Researcher: The surface this binder covers takes in a helical stretch and neighbouring strands and loops of an adipocyte-like fatty acid-binding protein from Mytilus.

The target is: MATDEMKSKFEGKWKLYKNDNIDAFFSDVGVNFLVRKMIAAGSPTQTITINDDSVKIDVDAGFRKREDVVKLNVEEDKTTENGEPGKMMATYEDGKIKFVQTPNDPKSTVTTMIREREGEELVLVMIRHKNPEIVAKRWFKRL

The starting minibinder, with three helices and a tail, is: MTFKELQEFFEENKEEFEELFEAAMEGNEEAMQELMKRVYEKDPALGERLLSILVESSDAKKGK

Modelled complex:
Amino acid sequence: MATDEMKSKFEGKWKLYKNDNIDAFFSDVGVNFLVRKMIAAGSPTQTITINDDSVKIDVDAGFRKREDVVKLNVEEDKTTENGEPGKMMATYEDGKIKFVQTPNDPKSTVTTMIREREGEELVLVMIRHKNPEIVAKRWFKRL
Amino acid sequence: MTFKELQEFFEENKEEFEELFEAAMEGNEEAMQELMKRVYEKDPALGERLLSILVESSDAKKGK
């Protein structure tokens, strides 16, 4: 079923090892220079757990752990990375987990994050709708 | 708005963070963790925002 497929493809522990175009993406978001360097230099680990109607994504930063659960096919209120109020919709489509973040302010851009498998790897594709030529990618290897 | 606050925090505390920041930028994971910890200790709200930005860059939006 779809849940079993998602578990097979995405469940597990994944470590970031490669980026493409990440500085341009976050520059477009409005992230300052110092934070953009931190983002580019980081090598976070994400642990993905798939449930019947949700995706749990956990991060262990050593000194602090965060657990976040995202319901599938349910529009939820979520604060954007800019601190703006917005809505988030998570779906599983075409073998990919897709998160669409829509800020409440219509002048702010919609952002889409897509998790897909590429061989043995997990790829996070990041798109800002008002500047769709700026596509960032992050590659994770299974631990 | 809040990204500017993070930049201002680093500029105002540059002497304390300079060596640690440089190590973190070179890929030192312990230095990155310590940098984030110190940001959190000085200003928990900014620390939580930094952590969220770093997490969202890897798995999209954990806004809270």

Modeller: Every structure and outcome here reflects a computed view of the interface, and none is a laboratory measurement. Each step edits the baseline, the best binder so far.

Researcher: Binder Phe3 to Trp and Glu48 to Lys come first. Phe3, in helix 1, rests on target Val29, Val31 and Asn82; Glu48, in helix 3, pairs with target Arg64. Would this variant be predicted to bind less well?

Modeller: Yes, less well, with no reliable pose. Tryptophan may crowd the site, and lysine may repel the arginine. Neither edit stays.

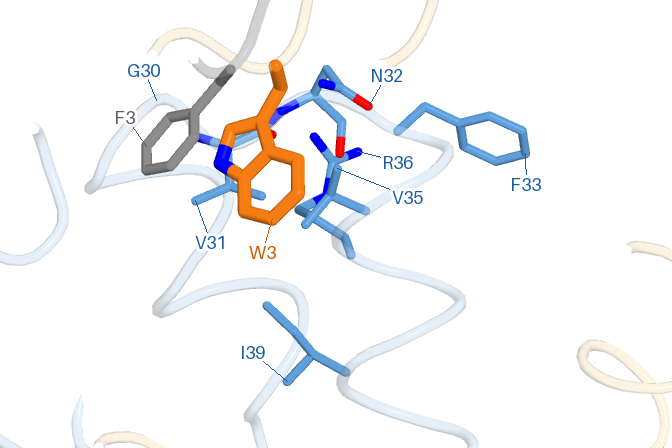
Phe3 to Trp near target Val31 and Asn32, with the old side chain gray, the new orange and target residues blue. Only one of the repeated predictions is pictured each time, with dashes for its possible hydrogen bonds; the discussion ignores those that don't recur across predictions.

Researcher: Ala24 to Val, in helix 1, comes with Lys61 to Glu, in the tail. The old residues graze target Ala41 and Val70, respectively. True or false: predicted binding is about equal?

Modeller: False; it is far better, and this becomes the baseline. The binder shifts, Val24 meets target Lys37 and Met38, and Glu61 has no lasting contact. Added hydrophobic packing plausibly helps, though neither edit is isolated.

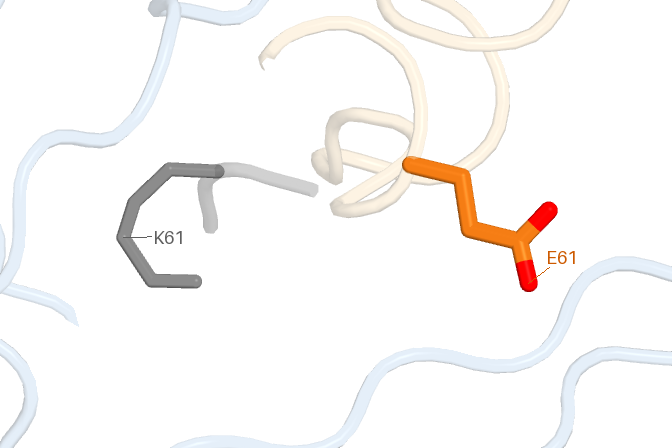
Lys61 to Glu, with no target residue near enough to draw.

Researcher: Take Glu48 to Asn and Leu51 to Tyr, in helix 3. Glu48 now pairs with target Arg66; Leu51 lies against target Phe63, Arg64 and Arg66. Is predicted binding better?

Modeller: No, far worse. Both new residues hydrogen-bond to target Arg64, but that may not repay the lost salt bridge.

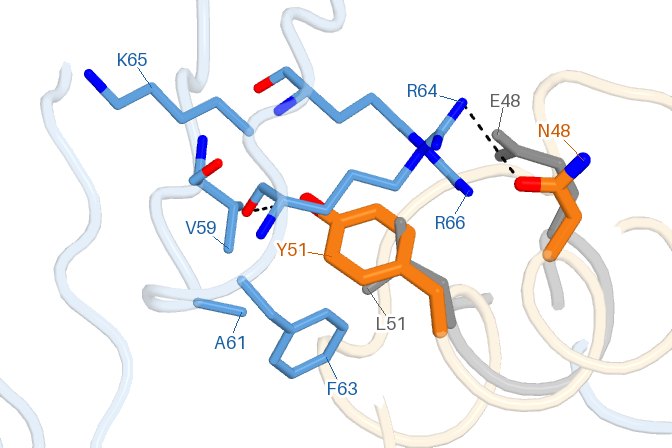
Glu48 to Asn and Leu51 to Tyr beside target Phe63, Arg64 and Arg66.

Researcher: Also in helix 3, Ile53 touches target Val31 and Ile39, and Val55 touches target Val59. Would Ile53 to Leu with Val55 to Thr improve the prediction?

Modeller: Probably not; it looks far worse. Leu53 makes only glancing contacts, while Thr55 keeps target Val59 and adds a backbone hydrogen bond to target Gln46. Polar threonine may suit this greasy spot poorly.

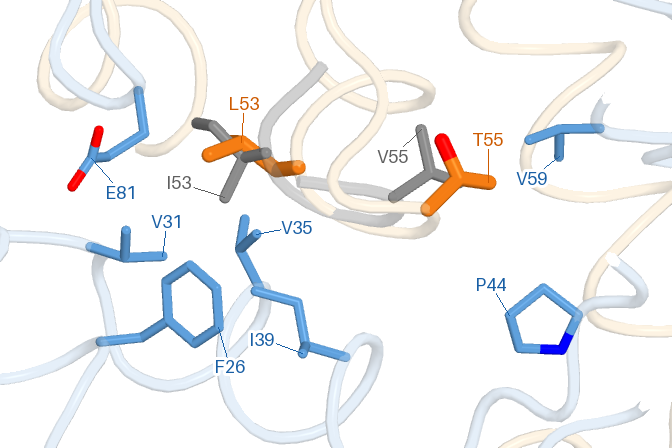
Ile53 to Leu and Val55 to Thr among target Val31, Ile39 and Val59.

Researcher: Leu35, in helix 2, sits against target Met38; tail residue Ala60 brushes target Asp68 and Lys78. Do Leu35 to Gln and Ala60 to Pro undermine the baseline's predicted binding?

Modeller: Yes, severely, and no dependable pose emerges. Burying a polar amide against methionine is a plausible cost.

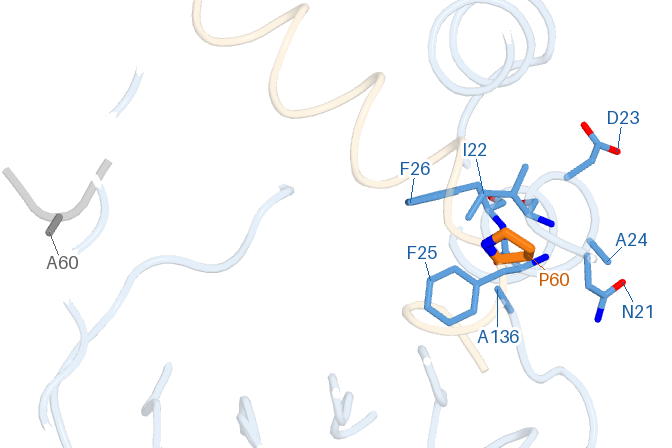
Ala60 to Pro, overlaid on the earlier pose near target Asp23 and Phe25.

Researcher: Val24 contacts target Lys37 and Met38. Ser52, in helix 3, hydrogen-bonds to target Arg66 and touches target Glu81. What is predicted for Val24 to Ala with Ser52 to Ala?

Modeller: Binding becomes much weaker. Ala24 only skims target Ala41, and Ala52 target Arg66. Lost packing and the missing hydroxyl could both matter.

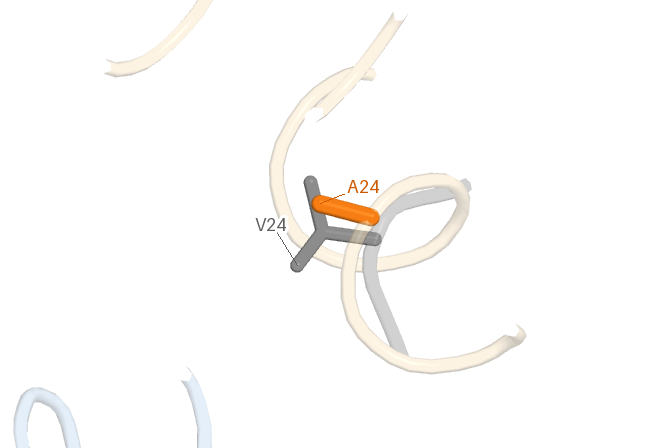
Val24 to Ala, with no target residue within drawing range.

Researcher: Met36, in helix 2, touches target Met38 and Phe63, while Ile53 meets target Val31 and Ile39. Would Met36 to Trp with Ile53 to Asn be expected to bind less well?

Modeller: Yes, far less well, and its placement is uncertain. Tryptophan may be too bulky, or asparagine too polar for these hydrophobic neighbours.

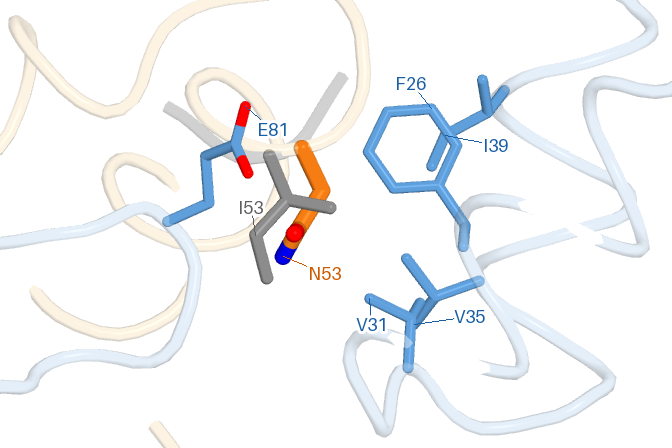
Ile53 to Asn near target Val31, Val35 and Ile39.

Researcher: Tyr40, in helix 2, covers target Phe63 and Arg64. Glu56, starting the tail, touches target Met113 and Met126 and pairs with target Arg138. True or false: Tyr40 to Leu with Glu56 to Lys leaves predicted binding about equal?

Modeller: False; it is worse. The binder moves, Leu40 keeps only target Phe63, and Lys56 turns to target Thr80 and Glu81. A positive charge probably fits poorly beside target Arg138.

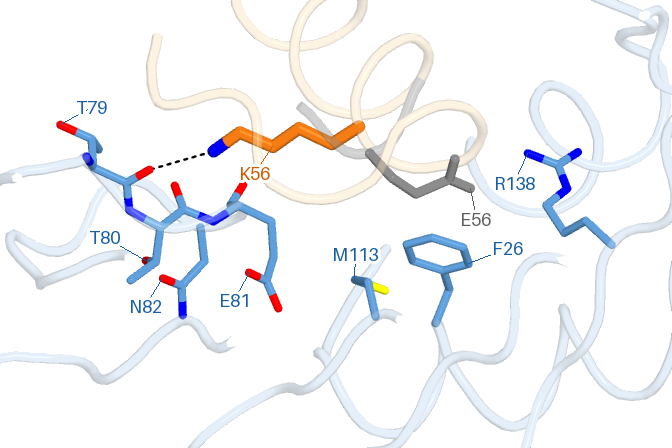
Glu56 to Lys among target Thr80, Glu81 and Arg138.

Researcher: With Tyr40 still against target Phe63 and Arg64, and Ile53 against target Val31 and Ile39, do Tyr40 to Phe and Ile53 to Pro give better predicted binding?

Modeller: No, far worse, without a trustworthy pose. Proline lacks a backbone amide hydrogen and may disrupt helix 3; the effect of losing tyrosine's hydroxyl cannot be separated.

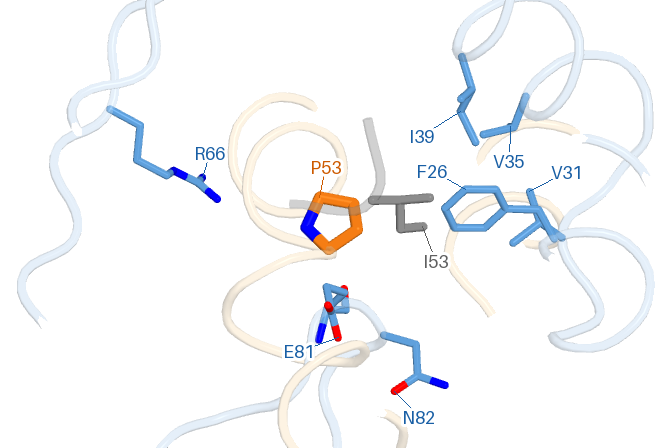
Ile53 to Pro, overlaid on the earlier pose near target Val31 and Ile39.

Researcher: Binder Lys37, in helix 2, leans on target Phe63, and Ser52 bonds to target Arg66. Would Lys37 to Glu with Ser52 to His improve the prediction?

Modeller: Probably not; it looks much worse, with no settled pose. Histidine may not fit where serine does, and the charge reversal could also contribute.

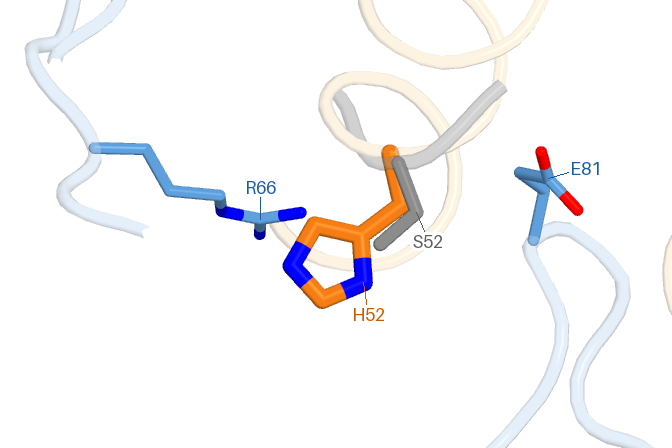
Ser52 to His, overlaid on the earlier pose beside target Arg66 and Glu81.

Researcher: Phe10, in helix 1, touches target Leu34 and Val35; loop residue Asn28 grazes target Ala41. Do Phe10 to Val and Asn28 to Arg undermine predicted binding?

Modeller: Yes, they do. Val10 scarcely reaches target Leu34, and Arg28 still only grazes target Ala41. Valine is probably too short.

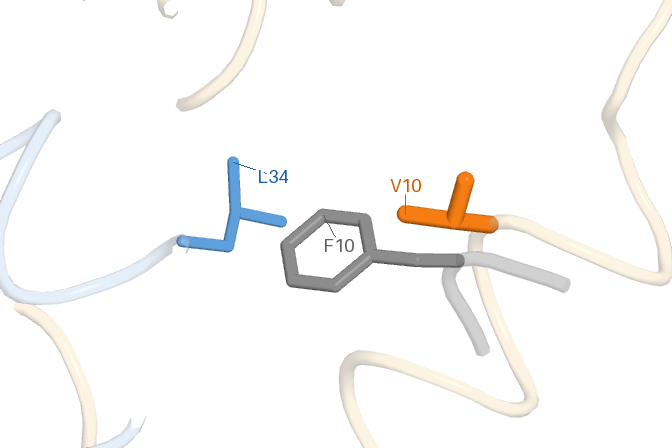
Phe10 to Val beside target Leu34.

Researcher: In helix 3, Arg49 brushes target Glu81, and Leu54 nestles against target Met38 and Ile39. What is expected from Arg49 to Lys with Leu54 to Ala?

Modeller: Much weaker binding, and no reliable pose. Lysine keeps the charge, so a hydrophobic gap left by alanine is the likelier cause.

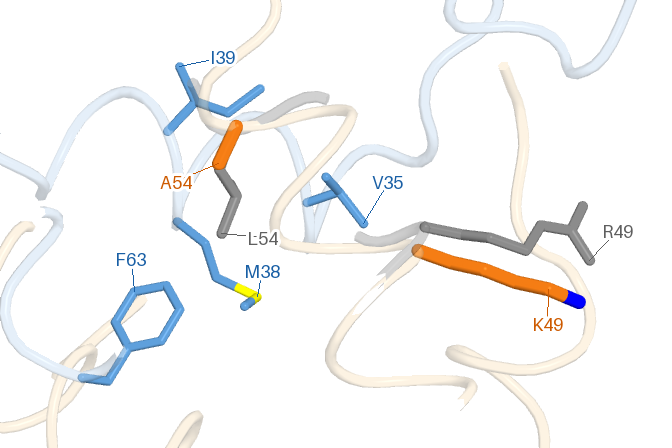
Arg49 to Lys and Leu54 to Ala, with target Met38, Ile39 and Phe63.

Researcher: Phe3 covers target Val29, Gly30, Val31 and Asn82, and Glu48 pairs with target Arg66. Would Phe3 to Met with Glu48 to Asp be predicted to bind less well?

Modeller: Yes, far less well, with its position unresolved. Methionine lacks the flat ring, and aspartate keeps the charge but may lack the reach.

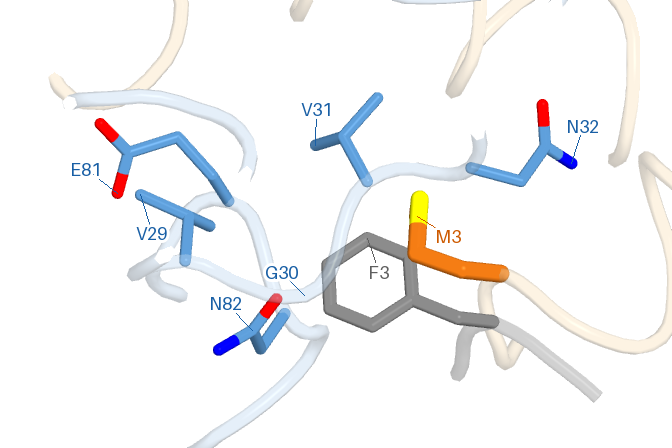
Phe3 to Met near target Val29, Val31 and Asn82.

Researcher: Val24 meets target Lys37 and Met38. Glu29, in helix 2, lies along target Ala41 to Ser43, bonding to the serine's backbone. True or false: Val24 to Leu with Glu29 to Asp leaves predicted binding about equal?

Modeller: False; it is far worse. The pose moves, Leu24 touches target Met38 and Ala41, and Asp29 has no persistent contact. Again, aspartate may be too short.

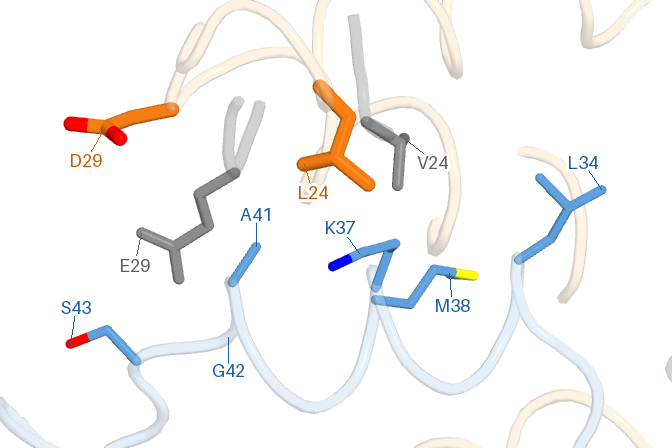
Val24 to Leu and Glu29 to Asp beside target Met38, Ala41 and Ser43.

Researcher: Ile53 touches target Val31 and Ile39; Glu56 touches target Met113 and Met126 and pairs with target Arg138. Do Ile53 to Leu and Glu56 to Gln give better predicted binding?

Modeller: Yes, far better, and both enter the baseline. Leu53 contacts target Val31 and Asn82. Gln56 lies against target Leu124 and Met126 and hydrogen-bonds to target Arg138, as does binder Leu54's backbone. A neutral amide may be easier to bury here than a charge. Leu53 also appeared in a much poorer variant, so its effect may depend on the accompanying edit.

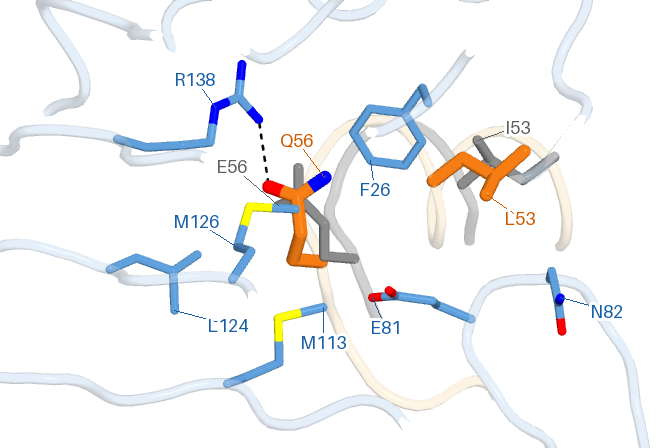
Ile53 to Leu and Glu56 to Gln, with target Asn82, Leu124, Met126 and Arg138.

Researcher: In the tail, Asp59 skims target Arg66, and Ala60 now has no stable contact. Would Asp59 to Ala with Ala60 to Pro improve the prediction?

Modeller: Probably not; it looks unchanged, so the baseline stays. Ala59 still skims target Arg66, and Pro60 rests against it. This tolerance points toward Gln35 as the earlier problem, although the baseline differs.

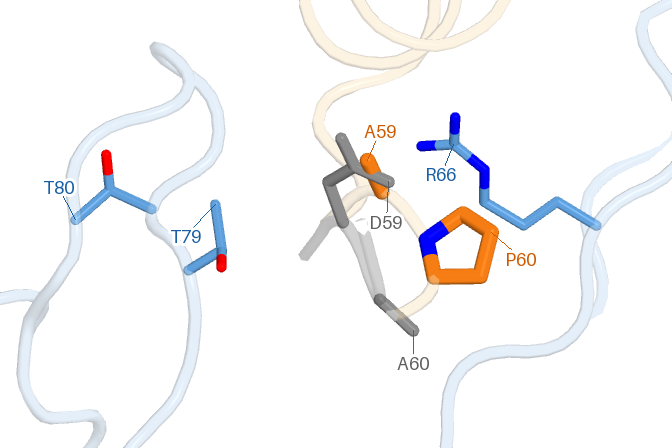
Asp59 to Ala and Ala60 to Pro near target Arg66 and Thr79.

Researcher: Gln33, in helix 2, bonds to the backbone of target Ala61 and Phe63. Val55 touches target Pro44 and Val59, with a backbone bond to target Gln46. Do Gln33 to Ile and Val55 to Tyr undermine predicted binding?

Modeller: No, the variant keeps pace, though it isn't adopted. Ile33 touches target Phe63 without the hydrogen bonds; Tyr55 keeps valine's contacts and adds target Ala61. Gains may offset losses.

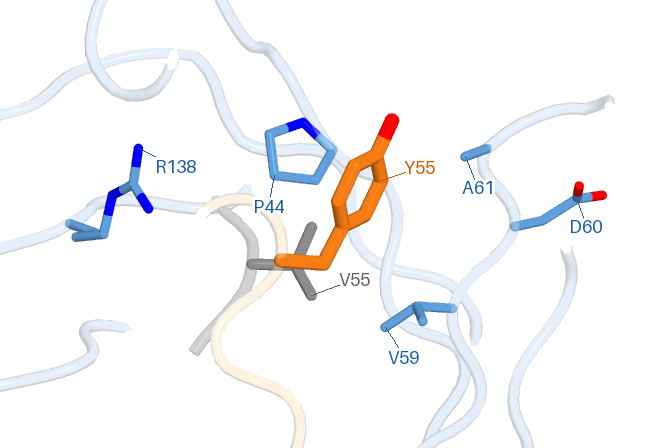
Val55 to Tyr among target Pro44, Val59 and Ala61.

Researcher: Glu29 now bonds to both backbone and side chain of target Ser43, while Glu61 has no regular partner. What is predicted for Glu29 to Asp with Glu61 to Lys?

Modeller: Binding becomes much weaker. Asp29 again loses hold, and Lys61 merely brushes target Thr79. The repeat suggests that glutamate's length matters, though neither variant isolates it.

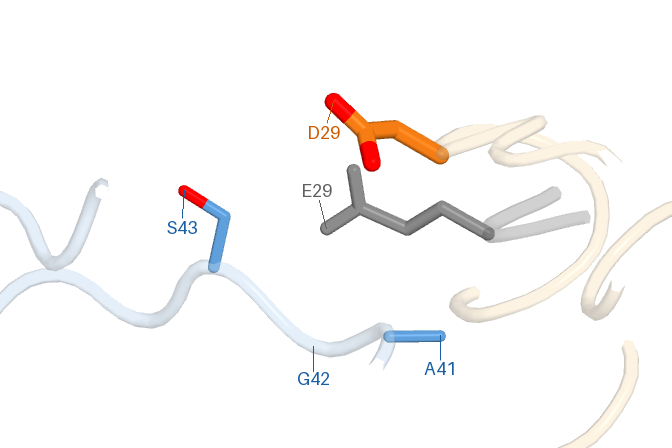
Glu29 to Asp beside target Ala41, Gly42 and Ser43.

Researcher: Phe10 touches target Leu34 and Val35; Leu51 touches target Phe63, Arg64 and Arg66. Would Phe10 to Leu with Leu51 to Phe be expected to bind less well?

Modeller: Yes, less well. Leu10 keeps only target Leu34, while Phe51 adds target Ala61 and Lys65. As with tyrosine there, a wider footprint accompanies a poorer prediction, perhaps because a ring fits awkwardly or the other edit costs more.

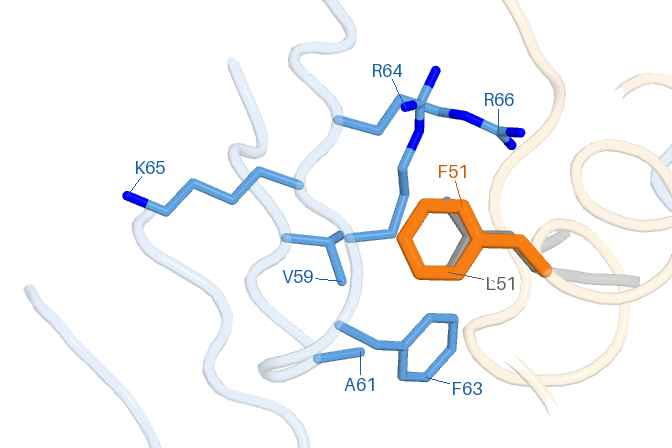
Leu51 to Phe among target Ala61, Phe63, Lys65 and Arg66.

Researcher: Which design comes out best?

Modeller: The one carrying Ala24 to Val, Ile53 to Leu, Glu56 to Gln and Lys61 to Glu. It has a confidently modelled interface and is predicted to bind far better than the start.

Its sequence is: MTFKELQEFFEENKEEFEELFEAVMEGNEEAMQELMKRVYEKDPALGERLLSLLVQSSDAEKGK

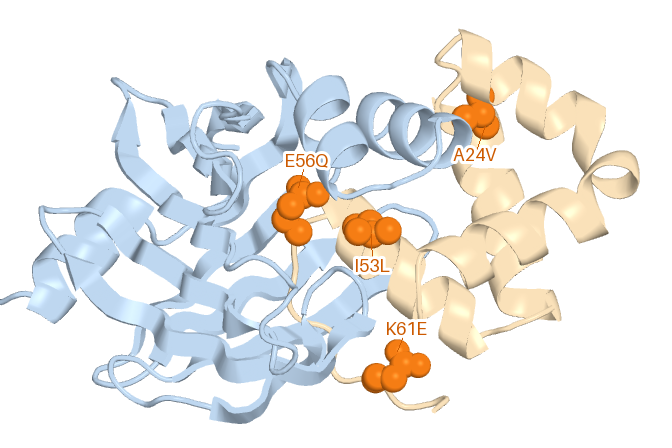
The final complex, with the target pale blue, the binder pale orange and the changed side chains as orange spheres.

Researcher: What does this target want from a binder?

Modeller: The predictions favor well-fitted hydrophobic side chains over the target's helical stretch and Phe63: binder Phe3, Phe10, Val24, Leu35, Met36, Leu51, Leu53 and Leu54, with aromatic Tyr40 alongside. They also favor polar groups of suitable length: binder Glu29 at target Ser43, Glu48 at target Arg64 and Arg66, small Ser52 at target Arg66, and neutral Gln56 at target Arg138. Binder positions 33, 55, 59 and 60 allow some variation.

Because the edits come in pairs, the cautions are inferences: avoid lysine facing the target's arginines, aspartate at binder 29 or 48, proline inside helix 3, and shrinking the hydrophobic anchors or making them polar.